# Shaping a nanobody against cytochrome c oxidase assembly factor 6

A tryptophan offers a binder a broad, flat ring to lean on, and one sat among charged helical neighbors at this site on an arthropod cytochrome c oxidase assembly factor 6. A script edited a nanobody against it, always building on the best design so far, the baseline. All structures and outcomes here came from computational prediction rather than measurement.

Target: MSFPDKEKRQKCWDSRDRYWECLDKSGDQIEKCVEVRTLYETTCPSQWVKHFDRKREYLKFKERINEGYEPLDEKKNTKS

Starting nanobody: EVQLVESGGGLVQAGGSLRLSCVASGIDIEENYIAWYRQPPGNERDWVATIMSDNTAYADSVKGRFTVSRDNAKNTLYLQMNSLEPEDTATYYCWDLDDDIWGQGTLVTVSS

In silico complex, binder last:
Amino acid sequence: MSFPDKEKRQKCWDSRDRYWECLDKSGDQIEKCVEVRTLYETTCPSQWVKHFDRKREYLKFKERINEGYEPLDEKKNTKS
Amino acid sequence: EVQLVESGGGLVQAGGSLRLSCVASGIDIEENYIAWYRQPPGNERDWVATIMSDNTAYADSVKGRFTVSRDNAKNTLYLQMNSLEPEDTATYYCWDLDDDIWGQGTLVTVSS
Repeated sequence: MSFPDKEKRQKCWDSRDRYWECLDKSGDQIEKCVEVRTLYETTCPSQWVKHFDRKREYLKFKERINEGYEPLDEKKNTKS
Repeated sequence: EVQLVESGGGLVQAGGSLRLSCVASGIDIEENYIAWYRQPPGNERDWVATIMSDNTAYADSVKGRFTVSRDNAKNTLYLQMNSLEPEDTATYYCWDLDDDIWGQGTLVTVSS
């Protein structure tokens, strides 16, 4: 399994971010985010999509538990 | 910031074993997609093994010989390498997909 070059990785992360942003703005209404979801699934390796989907749910769960709903660190396109 | 530090490499005879470590800081390795790659001398980096949540995956060339695991309390990823062969000679790296960060690598040399 070859390692995607930096451009392909960046396009994957960008498409993920667009999908995550759509979900955030729509209140997780997946049906309103089909176009960005399709791009995300076709731009990223399938295993990365599975990982990022789980990661988003984990981050949302962690945010609710910590009452860290101060969105300043989640609204930035920042990796921890 | 995120940092990954590999260790445990060295010189070993064919048929031998080594255990590599990848110590992470700035992330929770339990929730990240972490992979081991290796770069043989003069070649590109090749995927070896991945751990994601509770799932593991291995390249065909290492299946049955290598095992990836982690210790969440130590925030450390391990690669147990058994039945080593000279073609396993490489610098081994861990990579974090979520942050696009590599460690500095640890050299493994397998002598015939």

Numbering runs sequentially along each chain, without an antibody scheme. That tryptophan was the target's W13, and it formed a largely aromatic surface with W48, H51 and F52. The target's basic R9, R54 and K55 also lined the site, while its F3 lay in a loop. The starting nanobody engaged this surface with all three CDR loops and part of its framework.

## Design 1: D28P/E31V/I34M

With D28P/E31V/I34M included, the binder was predicted to underperform the baseline. In CDR1, valine kept glutamate's contact with the target's Y58, and positions 28 and 34 had no stable contact before or after. The pose moved, however: binder Y37 and W95 left the target's F3, and binder L97 traded packing on target W13 for a backbone hydrogen bond.

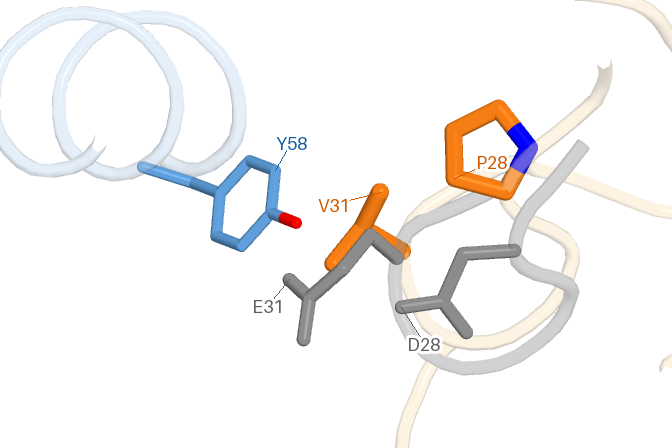
E31V and D28P with target Y58, showing old side chains in gray, new ones in orange and target residues in blue. Throughout, dashed lines are the polar contacts of just the one model drawn; the discussion ignores those that don't recur across predictions.

## Design 2: E31V/N32D/Y33M

Applied to the baseline, E31V/N32D/Y33M disfavored predicted binding. Position 32 turned its hydrogen bond to the target's K55 into a salt bridge, but methionine at 33 lost tyrosine's contact with target Q47. As the pose shifted, binder L97 came off target W13 and binder D100 lost its salt bridge to target R9, perhaps outweighing the new charge pair.

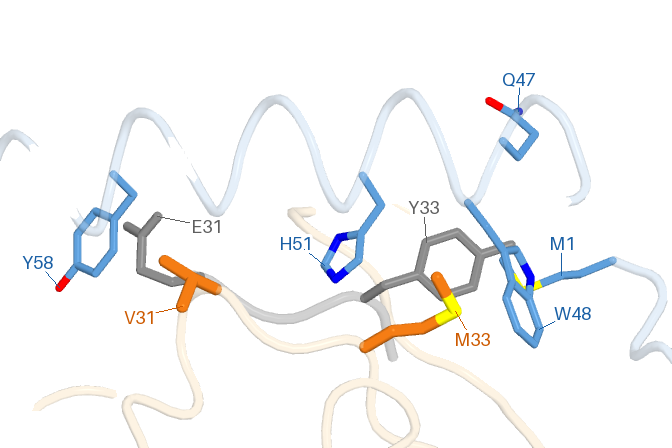
Y33M and E31V with target Q47, W48, H51 and Y58.

## Design 3: I27V/Y33Q

The predicted binding verdict for I27V/Y33Q was a decline. Position 27 made no lasting contact either way. The binder's Y33 had spanned the target's Q47, W48 and H51, whereas glutamine reached only H51, and the pose moved. A broad ring probably covered this patch better than a slim polar chain.

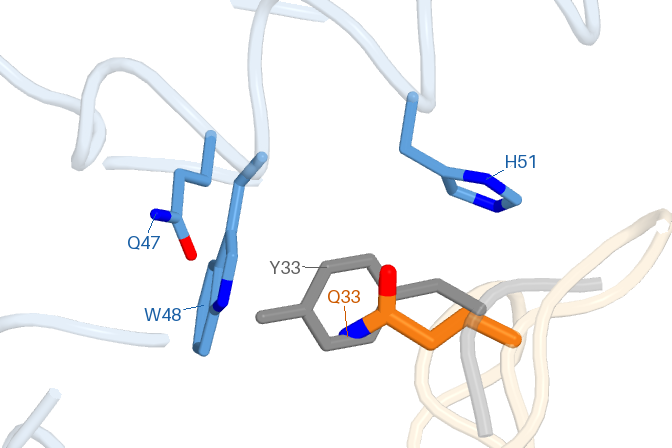
Y33Q with target Q47, W48 and H51.

## Design 4: D28A/L97N/D99N/D100H

In the predictions, D28A/L97N/D99N/D100H appeared to compromise binding severely. No reliable pose emerged. In CDR3, L97 had nestled against the target's W13, W48 and F52, a greasy setting for polar asparagine, and D100 had paired with target R9. Either replacement could have mattered.

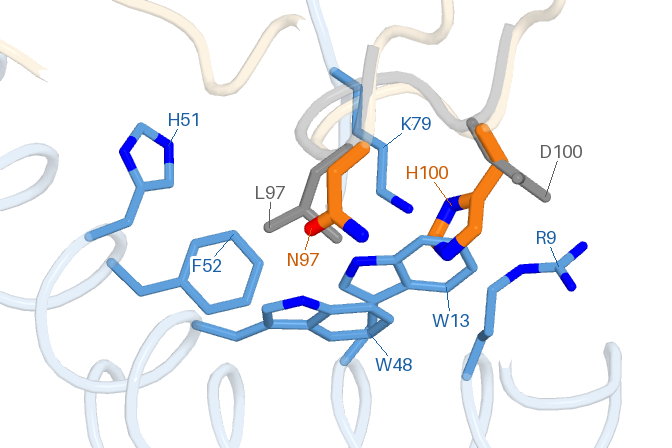
L97N and D100H laid onto the earlier pose, with target R9, W13, W48 and F52.

## Design 5: N32L/N55M

Carrying N32L/N55M, the binder was expected to fall short of the baseline. Leucine could not replace asparagine's hydrogen bond to the target's K55 and only grazed target H51. The binder's new M55, in CDR2, gained contact with target K50, apparently too little to compensate.

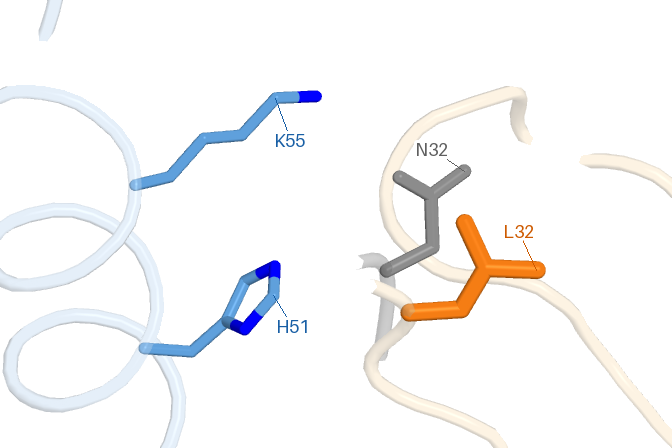
N32L with target H51 and K55.

## Design 6: Y33I/L97T/D100E

Y33I/L97T/D100E strongly disfavored modelled binding. The complex had no trustworthy pose. Glutamate preserved the charge at 100, but positions 33 and 97 both became smaller and beta-branched, plausibly leaving the target's W48 and its neighbors poorly covered.

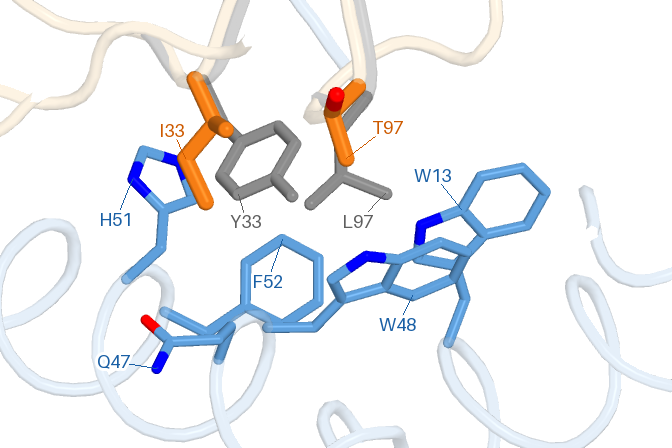
L97T and Y33I laid onto the earlier pose, with target W13, Q47, W48, H51 and F52.

## Design 7: E31Q/T50Y/M52D

For E31Q/T50Y/M52D, the computed binding verdict was an improvement, and this became the baseline. Binder Q31 touched the target's K55 as well as Y58. In CDR2, Y50 reached target Q47 where threonine had made no stable contact, and position 52 exchanged packing on target H51 for a salt bridge to target R54.

Binder D54 also paired with that arginine, and binder D100 with target K6. Better charge matching likely helped, though no edit was tested alone.

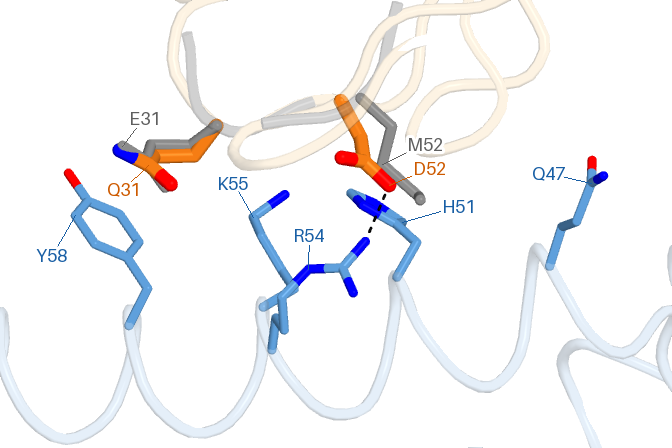
E31Q and M52D with target H51, R54, K55 and Y58.

## Design 8: Q31G/Y33L

Q31G/Y33L appeared to weaken predicted binding. Glycine merely brushed the target's K55 and Y58. Leucine kept target H51 but gave up tyrosine's packing on W48 and its hydrogen bond to Q47 in this baseline. Both edits removed surface that had met the target.

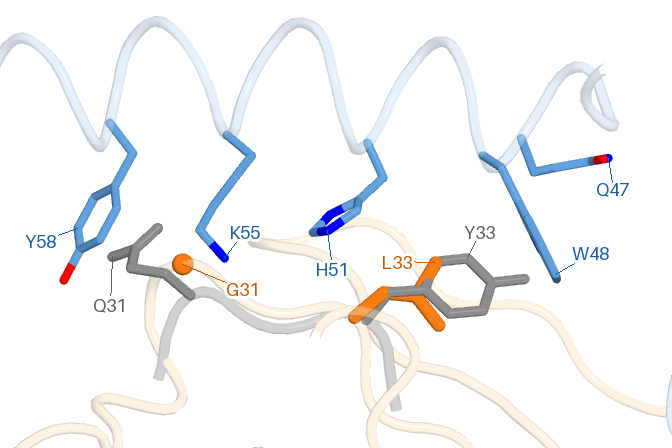
Y33L and Q31G with target Q47, W48, H51, K55 and Y58.

## Design 9: L97I/D100W

With L97I/D100W, the binder was predicted to trail the baseline by a wide margin. No dependable pose was found. Isoleucine is as greasy as leucine but branches nearer the backbone, so it may have fitted the target's aromatic rings poorly. Tryptophan also added bulk and removed the charge that had paired with target K6 and R9.

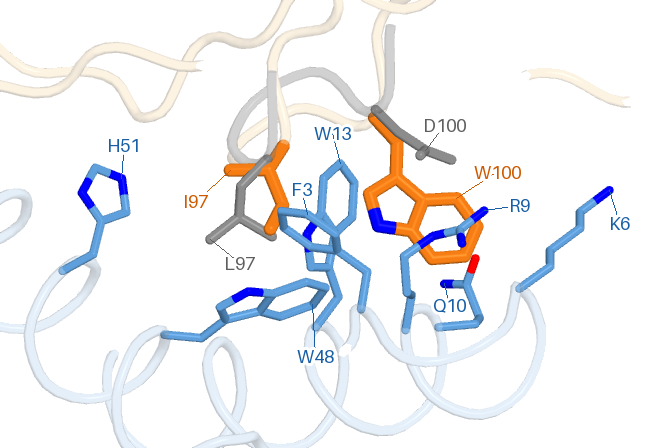
D100W and L97I with target K6, R9, W13 and W48.

## Design 10: Y50K/S53T/D98N/D100I

Applied to the baseline, Y50K/S53T/D98N/D100I sharply disfavored computed binding. The model could not place the binder confidently. Its D98 had hydrogen-bonded to the target's H51 and formed a salt bridge with K55. Neutralizing positions 98 and 100 while adding lysine at 50 probably suited this basic site badly.

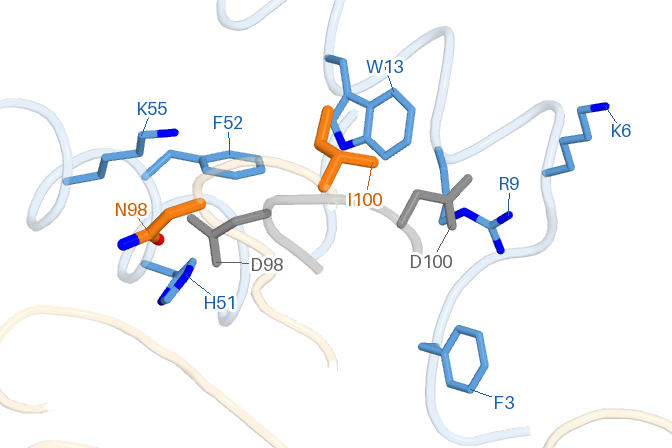
D98N and D100I with target K6, R9, H51 and K55.

## Design 11: D54E/A59S/D98Y

The modelled binding verdict for D54E/A59S/D98Y was a step down. Binder E54 kept the salt bridge to target R54, and position 59 stayed out of contact. Tyrosine at 98 lay against the target's W20, F52 and K55 but lost aspartate's bonds to H51 and K55, suggesting that extra packing was a poor exchange.

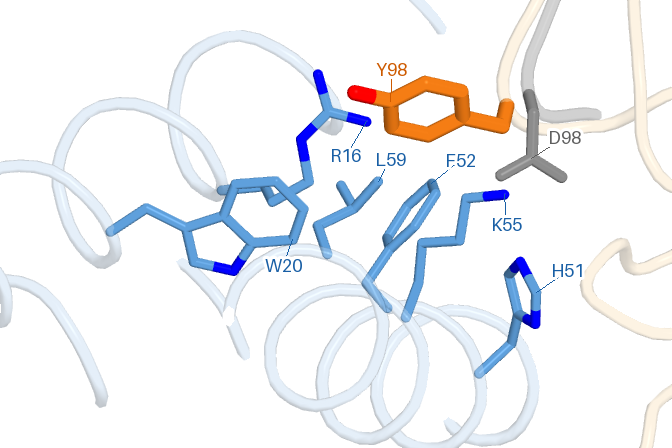
D98Y with target W20, H51, F52 and K55.

## Design 12: Y50T/D54S/L97I/D98N

In the model, Y50T/D54S/L97I/D98N appeared to hurt binding badly. Without a reliable pose, the cause was uncertain. The edits removed acids that had faced the target's R54 and K55, took away the ring against target Q47, and reshaped position 97.

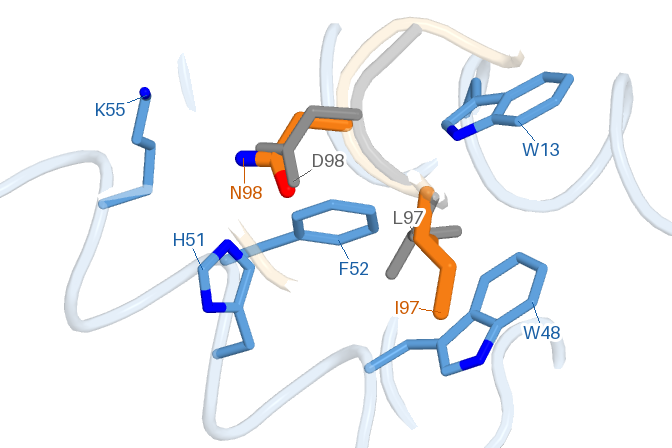
D98N and L97I with target W13, W48, H51, F52 and K55.

## Design 13: S53G/D100R

With S53G/D100R included, the binder was predicted to track the baseline closely, and the baseline stayed. Binder S53 had only skimmed target R54. Arginine at 100 still lay on the target's W13, but lost the salt bridges to K6 and R9 and approached the like-charged R16. An acid was evidently not essential at this position.

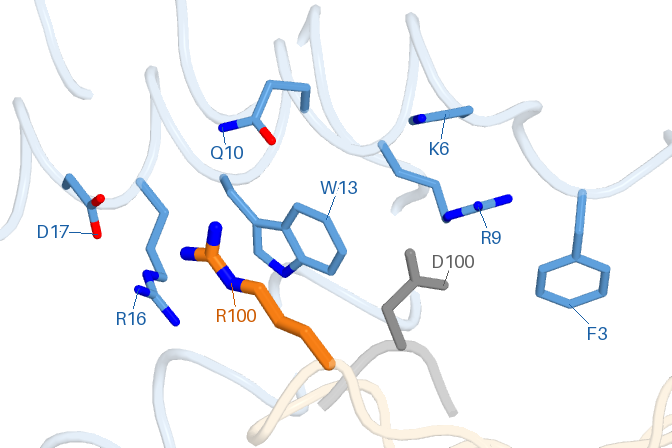
D100R with target K6, R9, W13, R16 and D17.

## Design 14: L97A/D98T

L97A/D98T heavily disfavored predicted binding. No credible pose remained. Alanine probably left a gap against the target's W13, W48 and F52, while threonine offered no charge to its K55.

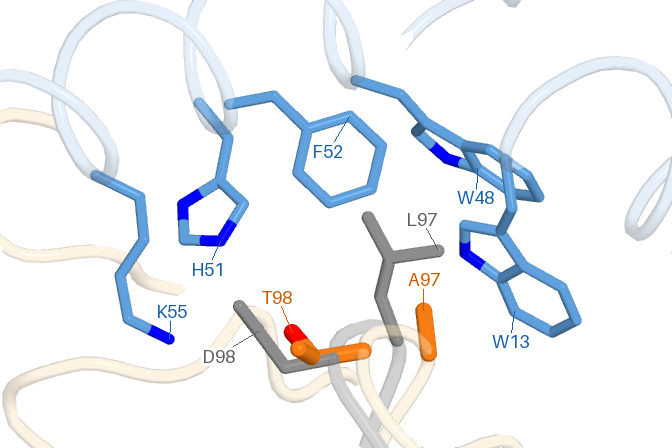
D98T and L97A laid onto the earlier pose, with target W13, W48, H51, F52 and K55.

## Design 15: D54Q/D100R

The predicted binding verdict for D54Q/D100R was a gain, making it the new baseline. Binder Q54 still touched target R54, without aspartate's salt bridge. R100 again rested on the target's W13 near R16, but this time paired with its D17. Binder W95 gained packing on W13, and binder L97 a backbone hydrogen bond to it.

The D17 pairing may explain the difference from design 13, although the accompanying edit differed too.

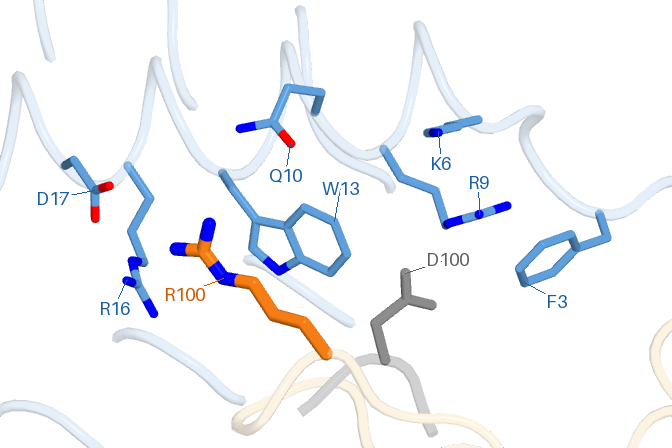
D100R with target R9, W13, R16 and D17.

## Design 16: N32D/I34M/S53G/A57G

In the predictions, N32D/I34M/S53G/A57G appeared to boost binding, and it became the baseline. Binder D32 replaced a hydrogen bond to the target's K55 with a salt bridge, while the other new residues made no stable contact. Binder Y33 gained target F3 as W95 left it, and binder D52 hydrogen-bonded to target H51.

N32D was a plausible contributor, but it had also featured in the decline of design 2, so context likely mattered.

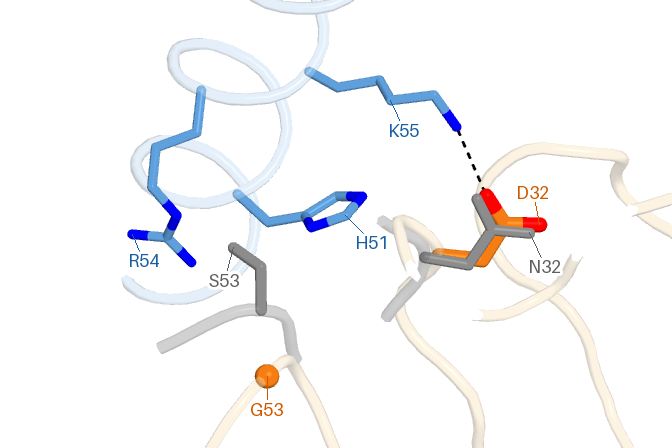
N32D and S53G with target H51, R54 and K55.

## Design 17: D32S/Y50Q/D52E/L97P

Carrying D32S/Y50Q/D52E/L97P, the binder was expected to fall far below the baseline. Its pose was unresolved. Proline at 97 has no backbone NH and restricts the loop, possibly disrupting the grip on target W13. Serine also removed the charge facing target K55, and glutamine replaced a ring that by then rested on target F3.

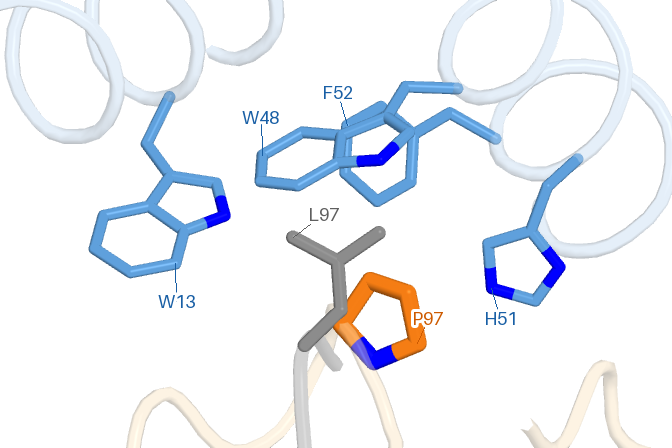
L97P with target W13, W48, H51 and F52.

## Design 18: W95A/L97V/D98G

Applied to the baseline, W95A/L97V/D98G greatly disfavored modelled binding. No convincing pose formed. Binder W95 had lain against the target's R9, W13 and W48, and shrinking it along with positions 97 and 98 presumably hollowed out the CDR3 contact surface.

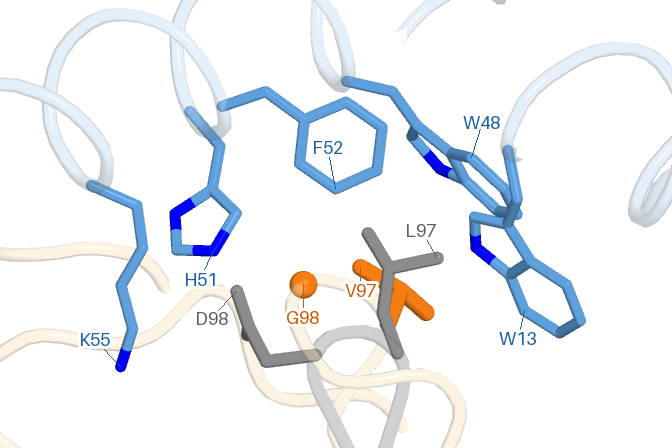
L97V and D98G with target W13, W48, H51, F52 and K55.

## What this target wants

Design 16 was the best overall, with a confidently modelled interface and predicted binding far better than the start. It carried E31Q/T50Y/M52D, D54Q/D100R and N32D/I34M/S53G/A57G.

Final nanobody: EVQLVESGGGLVQAGGSLRLSCVASGIDIEQDYMAWYRQPPGNERDWVAYIDGQNTGYADSVKGRFTVSRDNAKNTLYLQMNSLEPEDTATYYCWDLDDRIWGQGTLVTVSS

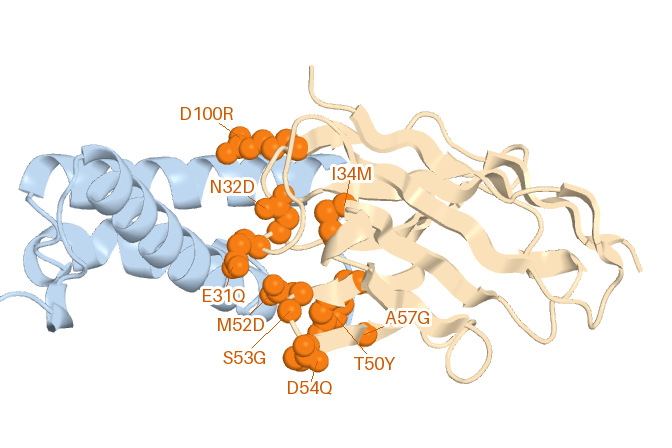
The final complex, with the target in pale blue, the binder in pale orange and side chains that differ from the start as orange spheres.

The predictions favored a hydrophobic center: binder L97 against the target's W13, W48 and F52, W95 beside it, and Y33 across target F3, W48 and H51. Binder W47 and Y50 added rings against F3, and Q31 met target Y58.

Around that center, they favored aspartates at binder positions 32 and 98 for the target's K55, and at 52 for its R54, with D52 and D98 also hydrogen-bonding to target H51. Position 100 accommodated either charge over target W13: aspartate paired with R9, while arginine could reach D17.

The predictions argued against replacing the binder's L97, even with isoleucine, removing the Y33 ring, or neutralizing D98. Every design that did so fared worse, and far worse whenever L97 changed, though each also carried other edits.